Substitutions in a minibinder against a SnoaL-like domain

A tryptophan on a β-strand marks this site on a SnoaL-like domain-containing protein from Pseudomonadota. Around it lie other aromatic side chains, a helix bearing arginines and a lysine, and a loop with acidic residues. The structures and binding effects described here may be plausible, but all come from computation and none from measurement.

Target sequence: MDKQALKQFIDDFYQAWKERDAEKIPTFYDKNLKAYSDFNEITLEDILNRLEFSQRKFAEVNYGIQEVFIDEEQGKVSVRMKQRHIPRDGSEPVKWDAIMLYTIANHKITELWMSFYPNADYLNNA

Starting minibinder, 63 residues: MTLREVVLYYVKLKPKAENPDKAALAALAKAAEEGDEAIEKAIEKMDDDGKEDINFYKMIFNV

This is the structural model for those sequences.
Amino acid sequence: MDKQALKQFIDDFYQAWKERDAEKIPTFYDKNLKAYSDFNEITLEDILNRLEFSQRKFAEVNYGIQEVFIDEEQGKVSVRMKQRHIPRDGSEPVKWDAIMLYTIANHKITELWMSFYPNADYLNNA
Amino acid sequence: MTLREVVLYYVKLKPKAENPDKAALAALAKAAEEGDEAIEKAIEKMDDDGKEDINFYKMIFNV
């Protein structure tokens, strides 16, 4: 995939996650996906369980994309974002920074590394 | 992140909820002063929704 196709793939992927579309989201991942969250191996089932949690607990999700880096020769895309998750119970927004590294081959994500850091300002978020 | 930090983050977000469990939040805040063992005991006494939220944050933040 060239750079423009990789960018469109990532835009479509994040649109599906913004919609929390349980029909579309699984179609982006390869069946043999290698996935990691903070260097711990996770499965596609674990990712889909995060989706299910989000559908039940959050009224809205926002993936404030800050930067996207694309290496079309290796099929790699890195994304830095500021996520905001709006709880259905009216509690304060859950905010975290995230960095993602995707390997994309044959129009599927084959490898995914995720890292999260809570955007907690203890004095300002009270 | 530590377990204490996750619990304090949770305690900070939840008071604005529509029906906050103020007793559970107070117990968690006190347990955070006492250590991880007290925190785990306080979590075990929470309802399933609260446990699920805490466990999700522990998972996301690698605790």

In the starting model, the binder's first helix and the loop after it run along target residues Asp89 to Lys95. Its fourth helix faces the target's Phe53, Arg56 and Lys57, and its C-terminal tail lies over the target's Trp96 and Phe116. Every substitution is in the binder, and each variant is compared with the working design, the best obtained up to that point.

(1) Ile60→Pro is predicted to bind much more weakly. In the tail, Ile60 packs against target Arg50, Trp96 and Phe116, whereas the variant has no reliable bound pose. Proline shortens the side chain and restricts the backbone, which may be hard to accommodate in this sequence. The starting sequence remains the working design.

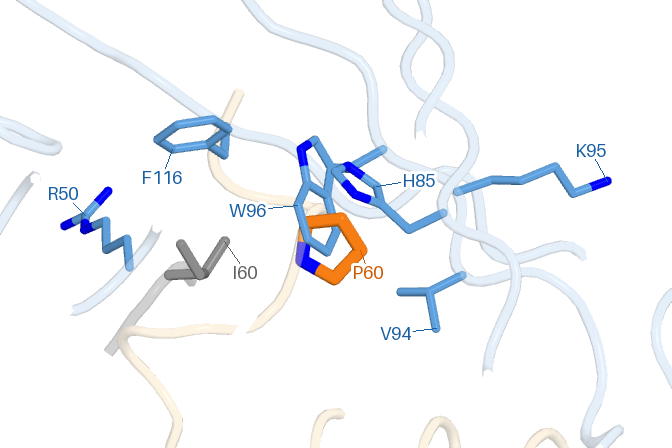
Ile60→Pro overlaid on the earlier pose near Arg50, Trp96 and Phe116, with the old side chain gray, the new one orange and target residues blue, as in all close-ups. Each close-up shows one of several predicted models, with close polar atoms joined by dashes; the description keeps to bonds found in a majority of the models.

(2) Ala17→Val ranks lower and is not kept. Ala17, just past the first helix, rests against Ser91 in the target's acidic loop. The variant cannot be placed with confidence, but a branched side chain plausibly crowds a spot that suits a methyl group.

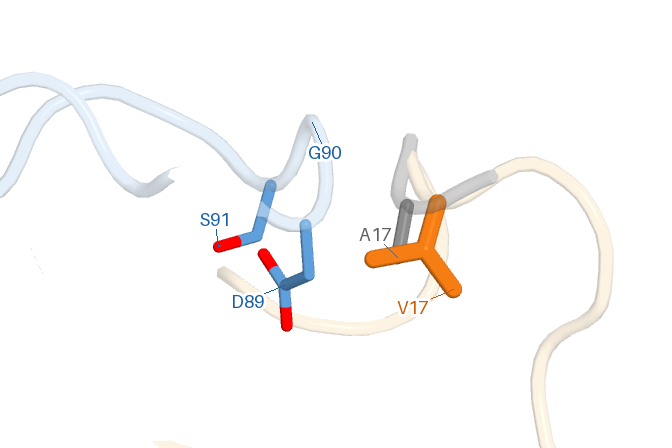
Ala17→Val beside target Asp89, Gly90 and Ser91.

(3) Tyr9→Phe with Phe56→Ile is predicted to destabilize the complex greatly. Tyr9, in the first helix, hydrogen-bonds to the backbone of target Lys95, and Phe56, in the fourth, packs against target Arg50, Phe53 and Trp96. The pair removes a hydroxyl and an aromatic ring, and no dependable pose results. Either loss could be responsible, and both substitutions are dropped.

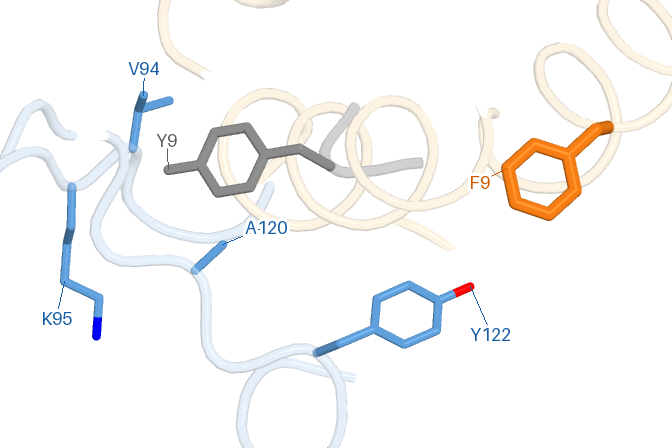
Tyr9→Phe overlaid on the earlier pose, with target Val94, Lys95 and Tyr122.

(4) With Asn62→Val, predicted affinity is far lower. The tail residue Asn62 touches target Asp38 and hydrogen-bonds to target Asn40. Valine has no polar side-chain group to offer these partners, which may be why the variant finds no settled position. Asparagine stays.

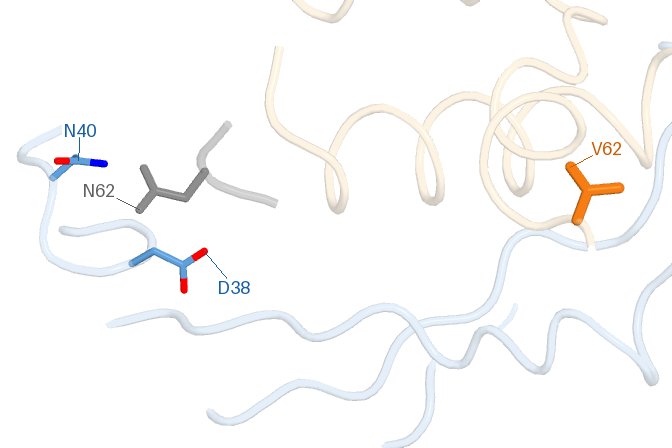
Asn62→Val overlaid on the earlier pose, next to target Asp38 and Asn40.

(5) Phe56→Tyr is predicted to bind more tightly and becomes the working design. The ring still packs against target Arg50 and Phe53, though it no longer contacts Trp96. A hydroxyl could suit a patch that is partly aromatic and partly polar, but no new hydrogen bond appears in this model, so the contacts leave the gain unexplained.

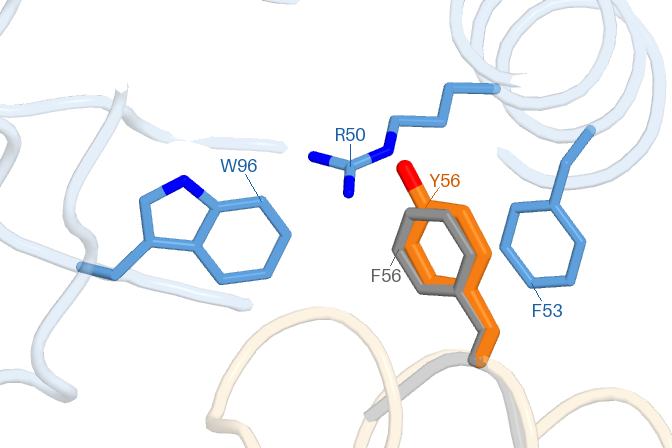
Phe56→Tyr among target Arg50, Phe53 and Trp96.

(6) Lys12→Gln with Glu52→Phe ranks far lower, and neither is retained. Lys12, in the first helix, lies against target Tyr122. Glu52, in the fourth, touches target Phe53 and forms salt bridges with Arg56 and Lys57. Phenylalanine cannot pair with those positive charges, a likely cost, although the uncertain pose and the accompanying substitution prevent assigning the blame.

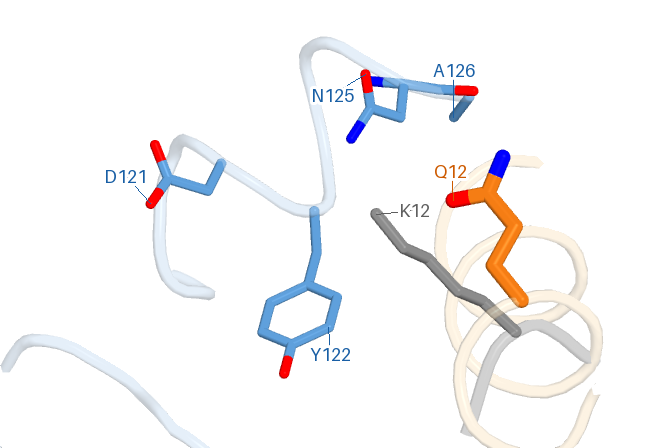
Lys12→Gln overlaid on the earlier pose, near target Asp121 and Tyr122.

(7) Ile60→Pro, now in the design carrying Tyr56, is predicted to diminish binding sharply. Isoleucine still sits against target Arg50, Trp96 and Phe116 in the working design, and proline again yields no trustworthy pose. Tyr56 is apparently not enough to accommodate it, and the variant is set aside.

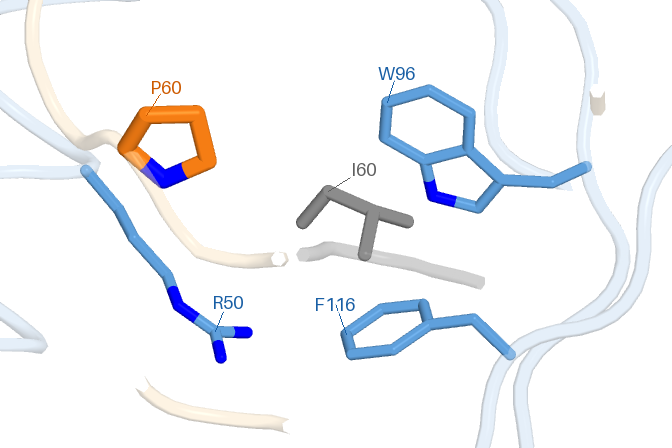
Ile60→Pro overlaid on the earlier pose, with target Arg50, Trp96 and Phe116.

(8) Phe61→Arg is predicted to bind more weakly and is not adopted. In the tail, Phe61 packs against target Trp96, Phe116, Tyr117 and Pro118, while arginine only grazes Asp38 and Asn40. The binder's Tyr56 and Ile60 also lose target Arg50, and its Asp53 approaches the like-charged target Asp89. New contacts from binder Met1 to Trp96 and Tyr56 to Phe58 do not appear to make up for vacating a largely nonpolar patch.

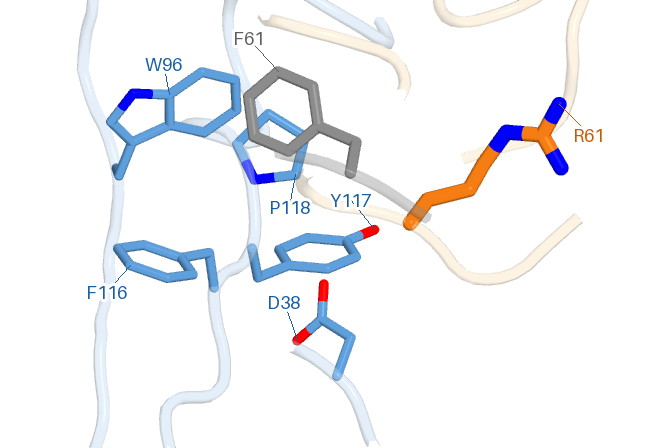
Phe61→Arg with target Asp38, Trp96, Phe116, Tyr117 and Pro118.

(9) For Tyr57→Ala, predicted affinity is lower. Tyr57 extends from the fourth helix to target Val94, whereas alanine makes no consistent contact with the target. The large side chain, which is kept, probably helps by covering this hydrophobic spot on the strand.

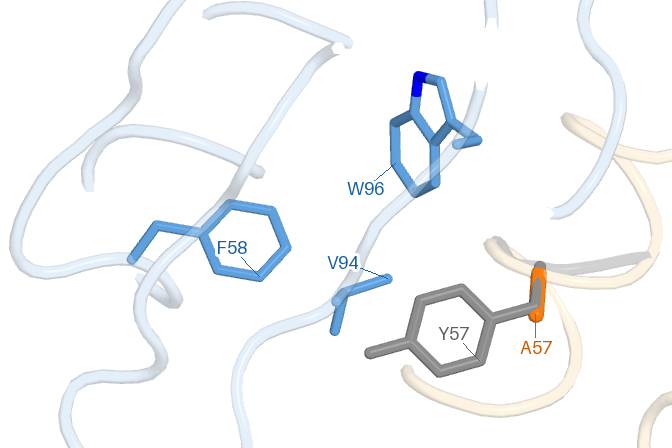
Tyr57→Ala near target Phe58, Val94 and Trp96.

(10) Lys14→Arg ranks lower, so lysine stays. From the first helix, Lys14 forms a salt bridge with target Asp89. Arginine preserves the charge, yet its variant has no well-defined pose. The broader guanidinium group may fit this loop less well, suggesting that charge alone is insufficient.

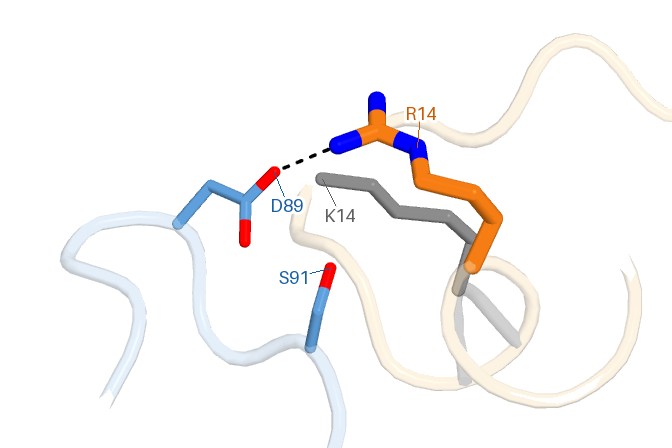
Lys14→Arg beside target Asp89 and Ser91.

(11) Phe61→Gln is predicted to destabilize the complex severely and is discarded. The ring that lay on target Trp96, Phe116, Tyr117 and Pro118 gives way to a flexible amide, and the binder's placement becomes uncertain. As with arginine, a polar side chain seems a poor match for that surface.

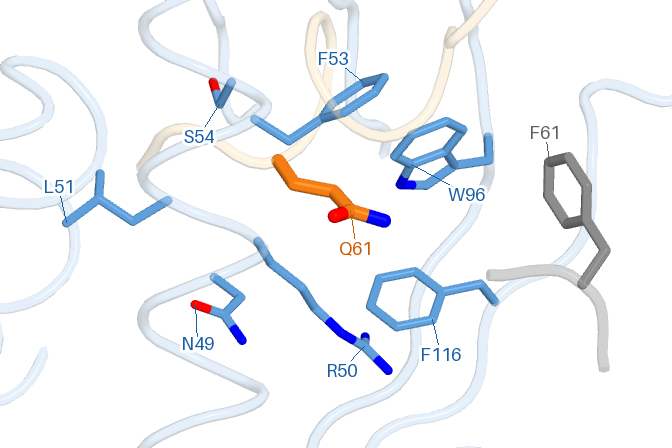
Phe61→Gln overlaid on the earlier pose, with target Arg50, Phe53, Trp96 and Phe116.

(12) Leu13→Ile with Phe61→Tyr is predicted to bind much more weakly. Leu13, in the first helix, packs against target Glu92 and Tyr122 and shares a backbone hydrogen bond with Glu92. Branching close to the backbone could disturb that fit, or the added hydroxyl at position 61 could be unwelcome among the target's rings. No reliable pose emerges to distinguish these possibilities, and neither substitution is kept.

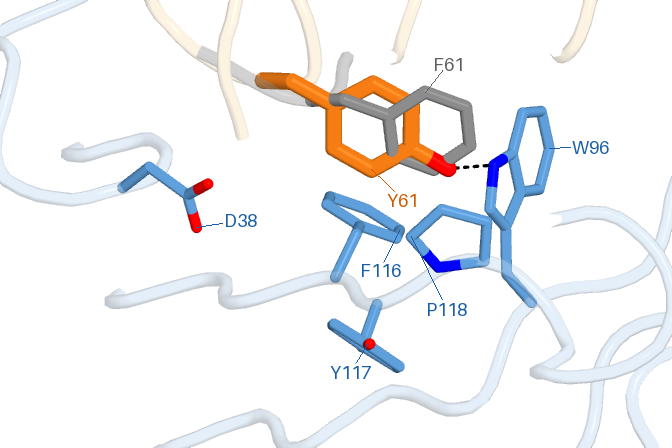
Phe61→Tyr with target Asp38, Trp96, Phe116, Tyr117 and Pro118.

(13) Leu8→Ala leaves predicted affinity essentially unchanged. Neither side chain at this first-helix position makes a lasting target contact, which is consistent with the neutral result. Binder Asp53 comes close to target Asp89, with no evident net cost. The working design retains leucine.

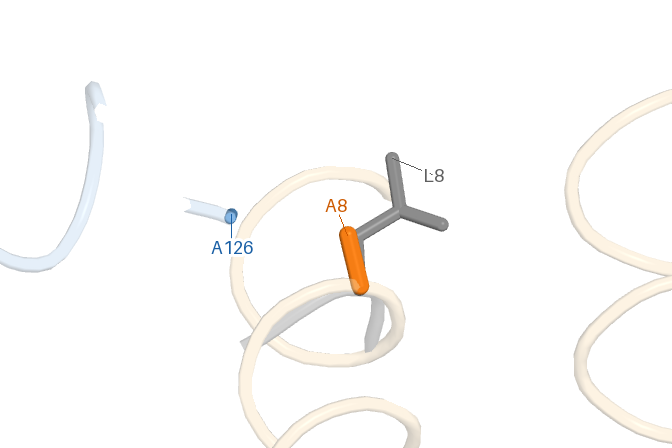
Leu8→Ala with target Ala126.

(14) Lys16→Tyr with Glu52→Asp ranks far lower and is not carried forward. Lys16, at the end of the first helix, packs against target Glu92 and forms a salt bridge with it, which tyrosine cannot do. Aspartate keeps the charge at position 52 but may fall short of target Arg56 and Lys57. With no credible pose, either explanation remains open.

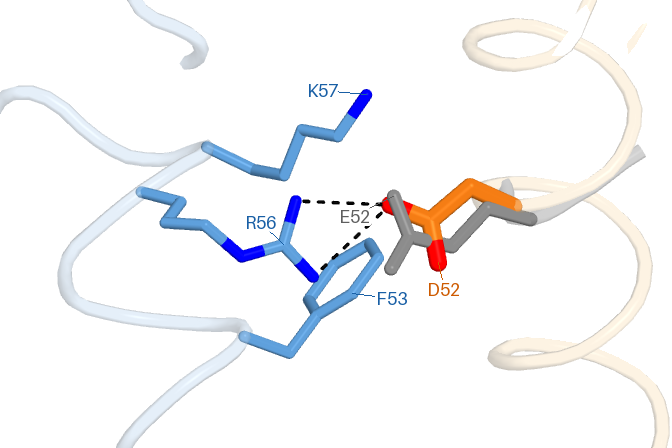
Glu52→Asp facing target Phe53, Arg56 and Lys57.

(15) Glu52→Asp with Phe61→Ser is predicted to diminish binding greatly. One substitution shortens the acid that reaches target Arg56 and Lys57, and the other removes the ring from target Trp96 and Phe116. The bound position is unresolved and both are dropped. The outcome agrees with earlier losses at position 61, so it says little about Asp52 itself.

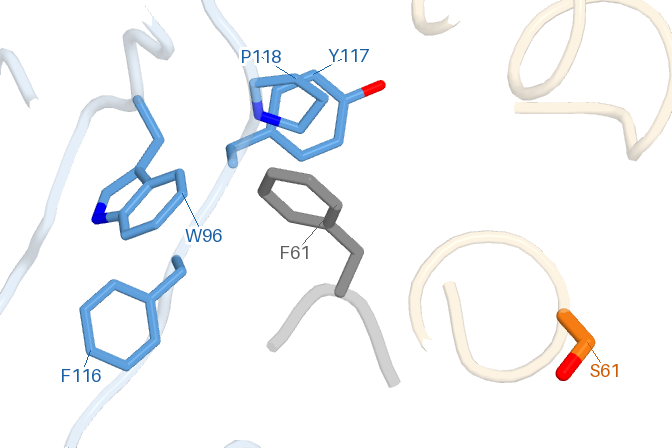
Phe61→Ser overlaid on the earlier pose, with target Trp96, Phe116, Tyr117 and Pro118.

(16) With Leu13→Val and Met59→Trp, predicted affinity is lower. Valine has less reach than the leucine that touches target Glu92 and Tyr122, while tryptophan is bulkier and stiffer than the tail methionine lying on target Arg50. Either could spoil the fit, but the pose is too uncertain to tell. The working design is unchanged.

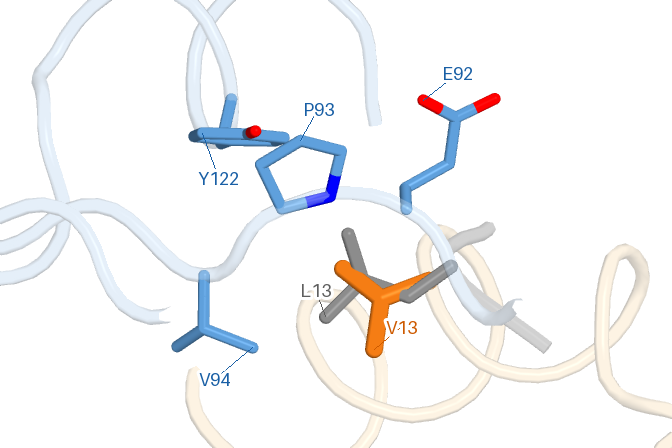
Leu13→Val near target Glu92, Pro93, Val94 and Tyr122.

(17) Asp47→Ser with Ile60→Pro is predicted to bind much more tightly, and the pair enters the working design. Position 47, in the loop before the fourth helix, has no persistent target contact as either residue. Pro60 keeps target Trp96 and Phe116 but gives up Arg50. Binder Met1 and Tyr9 gain Trp96, and Glu5 hydrogen-bonds to target Tyr117. Meanwhile binder Tyr9, Met59 and Phe61 lose target Val94, Arg50 and Trp96, respectively. Since this differs from variant 7 only by Ser47, serine appears to make proline workable, perhaps by altering the binder's conformation or charge. Ser47 is not tested alone.

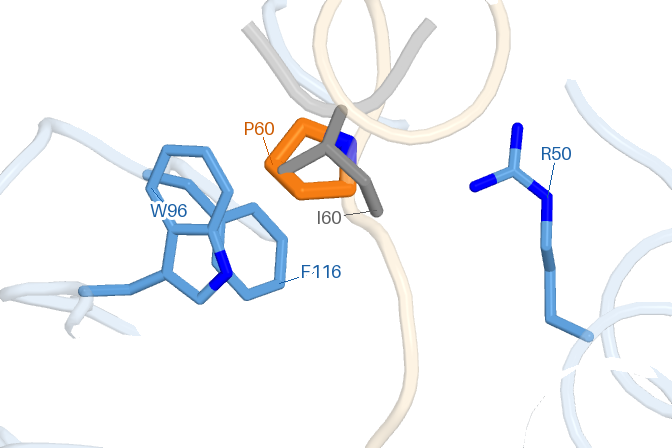
Ile60→Pro against target Arg50, Trp96 and Phe116.

(18) Tyr9→His with Glu18→Lys is predicted to stabilize the complex, and both are carried forward. His9 preserves the packing against target Trp96, Pro118 and Tyr122 without tyrosine's hydrogen bond to Lys95, so that bond seems dispensable here. Lys18, in the loop after the first helix, keeps the packing and backbone hydrogen bond with target Asp89. Replacing an acid with a base beside that aspartate may help, although no new salt bridge appears and binder Lys16 loses its bridge to target Glu92. The individual contributions are unknown.

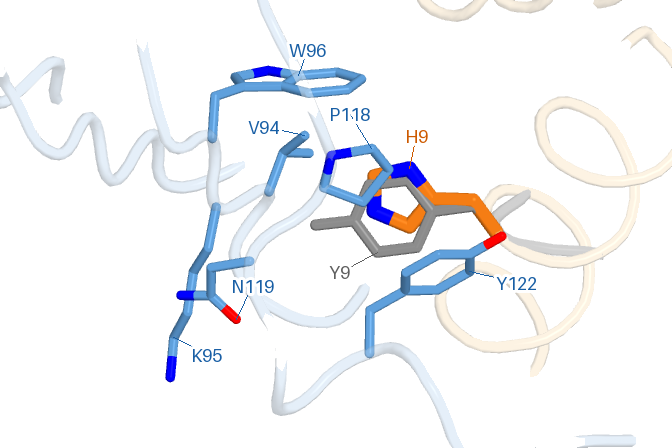
Tyr9→His with target Lys95, Trp96, Pro118 and Tyr122.

(19) Lys14→Gln with Tyr56→Phe ranks far lower and is not kept. Lys14 has a salt bridge to target Asp89 and a hydrogen bond to Ser91, while glutamine only brushes them. Tyr56 by now hydrogen-bonds to target Trp96, whereas phenylalanine loses Trp96 and Arg50, keeps Phe53 and Phe58, and meets His85. Binder Lys18, Met59 and Phe61 also lose packing on target Asp89, Ser37 and Phe116, respectively, though Glu5 gains target Leu123. Both substitutions remove polar interactions, and either could account for the decline.

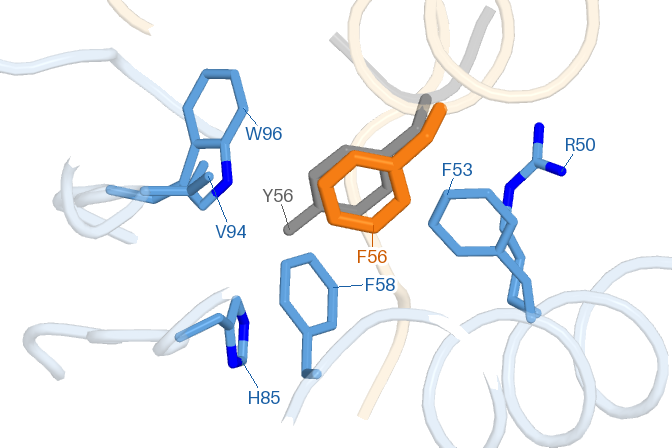
Tyr56→Phe among target Arg50, Phe53, Phe58, His85 and Trp96.

The best design overall is variant 18, which carries Tyr9→His, Glu18→Lys, Asp47→Ser, Phe56→Tyr and Ile60→Pro. It ranks far higher than the start, and its interface is predicted with confidence.

Final sequence: MTLREVVLHYVKLKPKAKNPDKAALAALAKAAEEGDEAIEKAIEKMSDDGKEDINYYKMPFNV

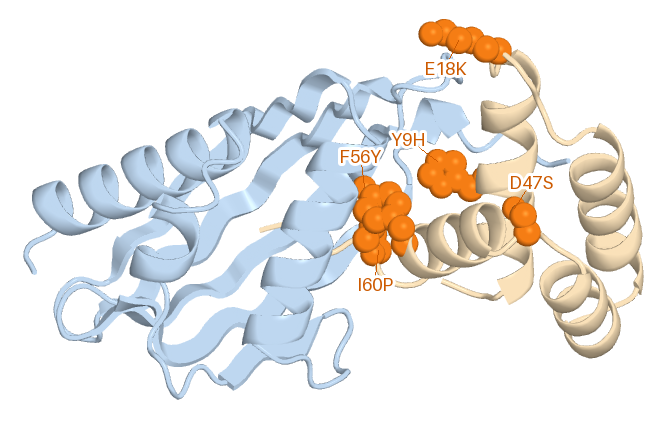
The whole final complex, with the target pale blue, the binder pale orange and side chains that differ from the start as orange spheres.

The predictions favor a binder that surrounds target Trp96 with rings and nonpolar side chains, here Met1, His9, Tyr56 and Pro60. Tyrosine is preferred to phenylalanine at binder position 56, and proline at 60 is favored only in the company of Ser47. Position 57 calls for a side chain large enough to reach target Val94. Phenylalanine is preferred at 61, where in the final model it contacts a patch including target Ile42, Ile47, Met114 and Phe116. The tail ends with binder Asn62 hydrogen-bonded to target Tyr63, and binder Val63 against target Phe13, Tyr14, Trp17 and Met100.

Around this core, the predictions favor complementary charges: Lys14 toward the target's Asp89, and Asp49, Glu52 and Asp53 toward its Arg56 and Lys57. Along the target's acidic loop, they favor keeping Ala17 small and, on the weaker evidence of paired substitutions, retaining Leu13. They count against polar replacements for Phe61, valine at 17 or 62, truncation of Tyr57, and even the conservative exchange of Lys14 for arginine.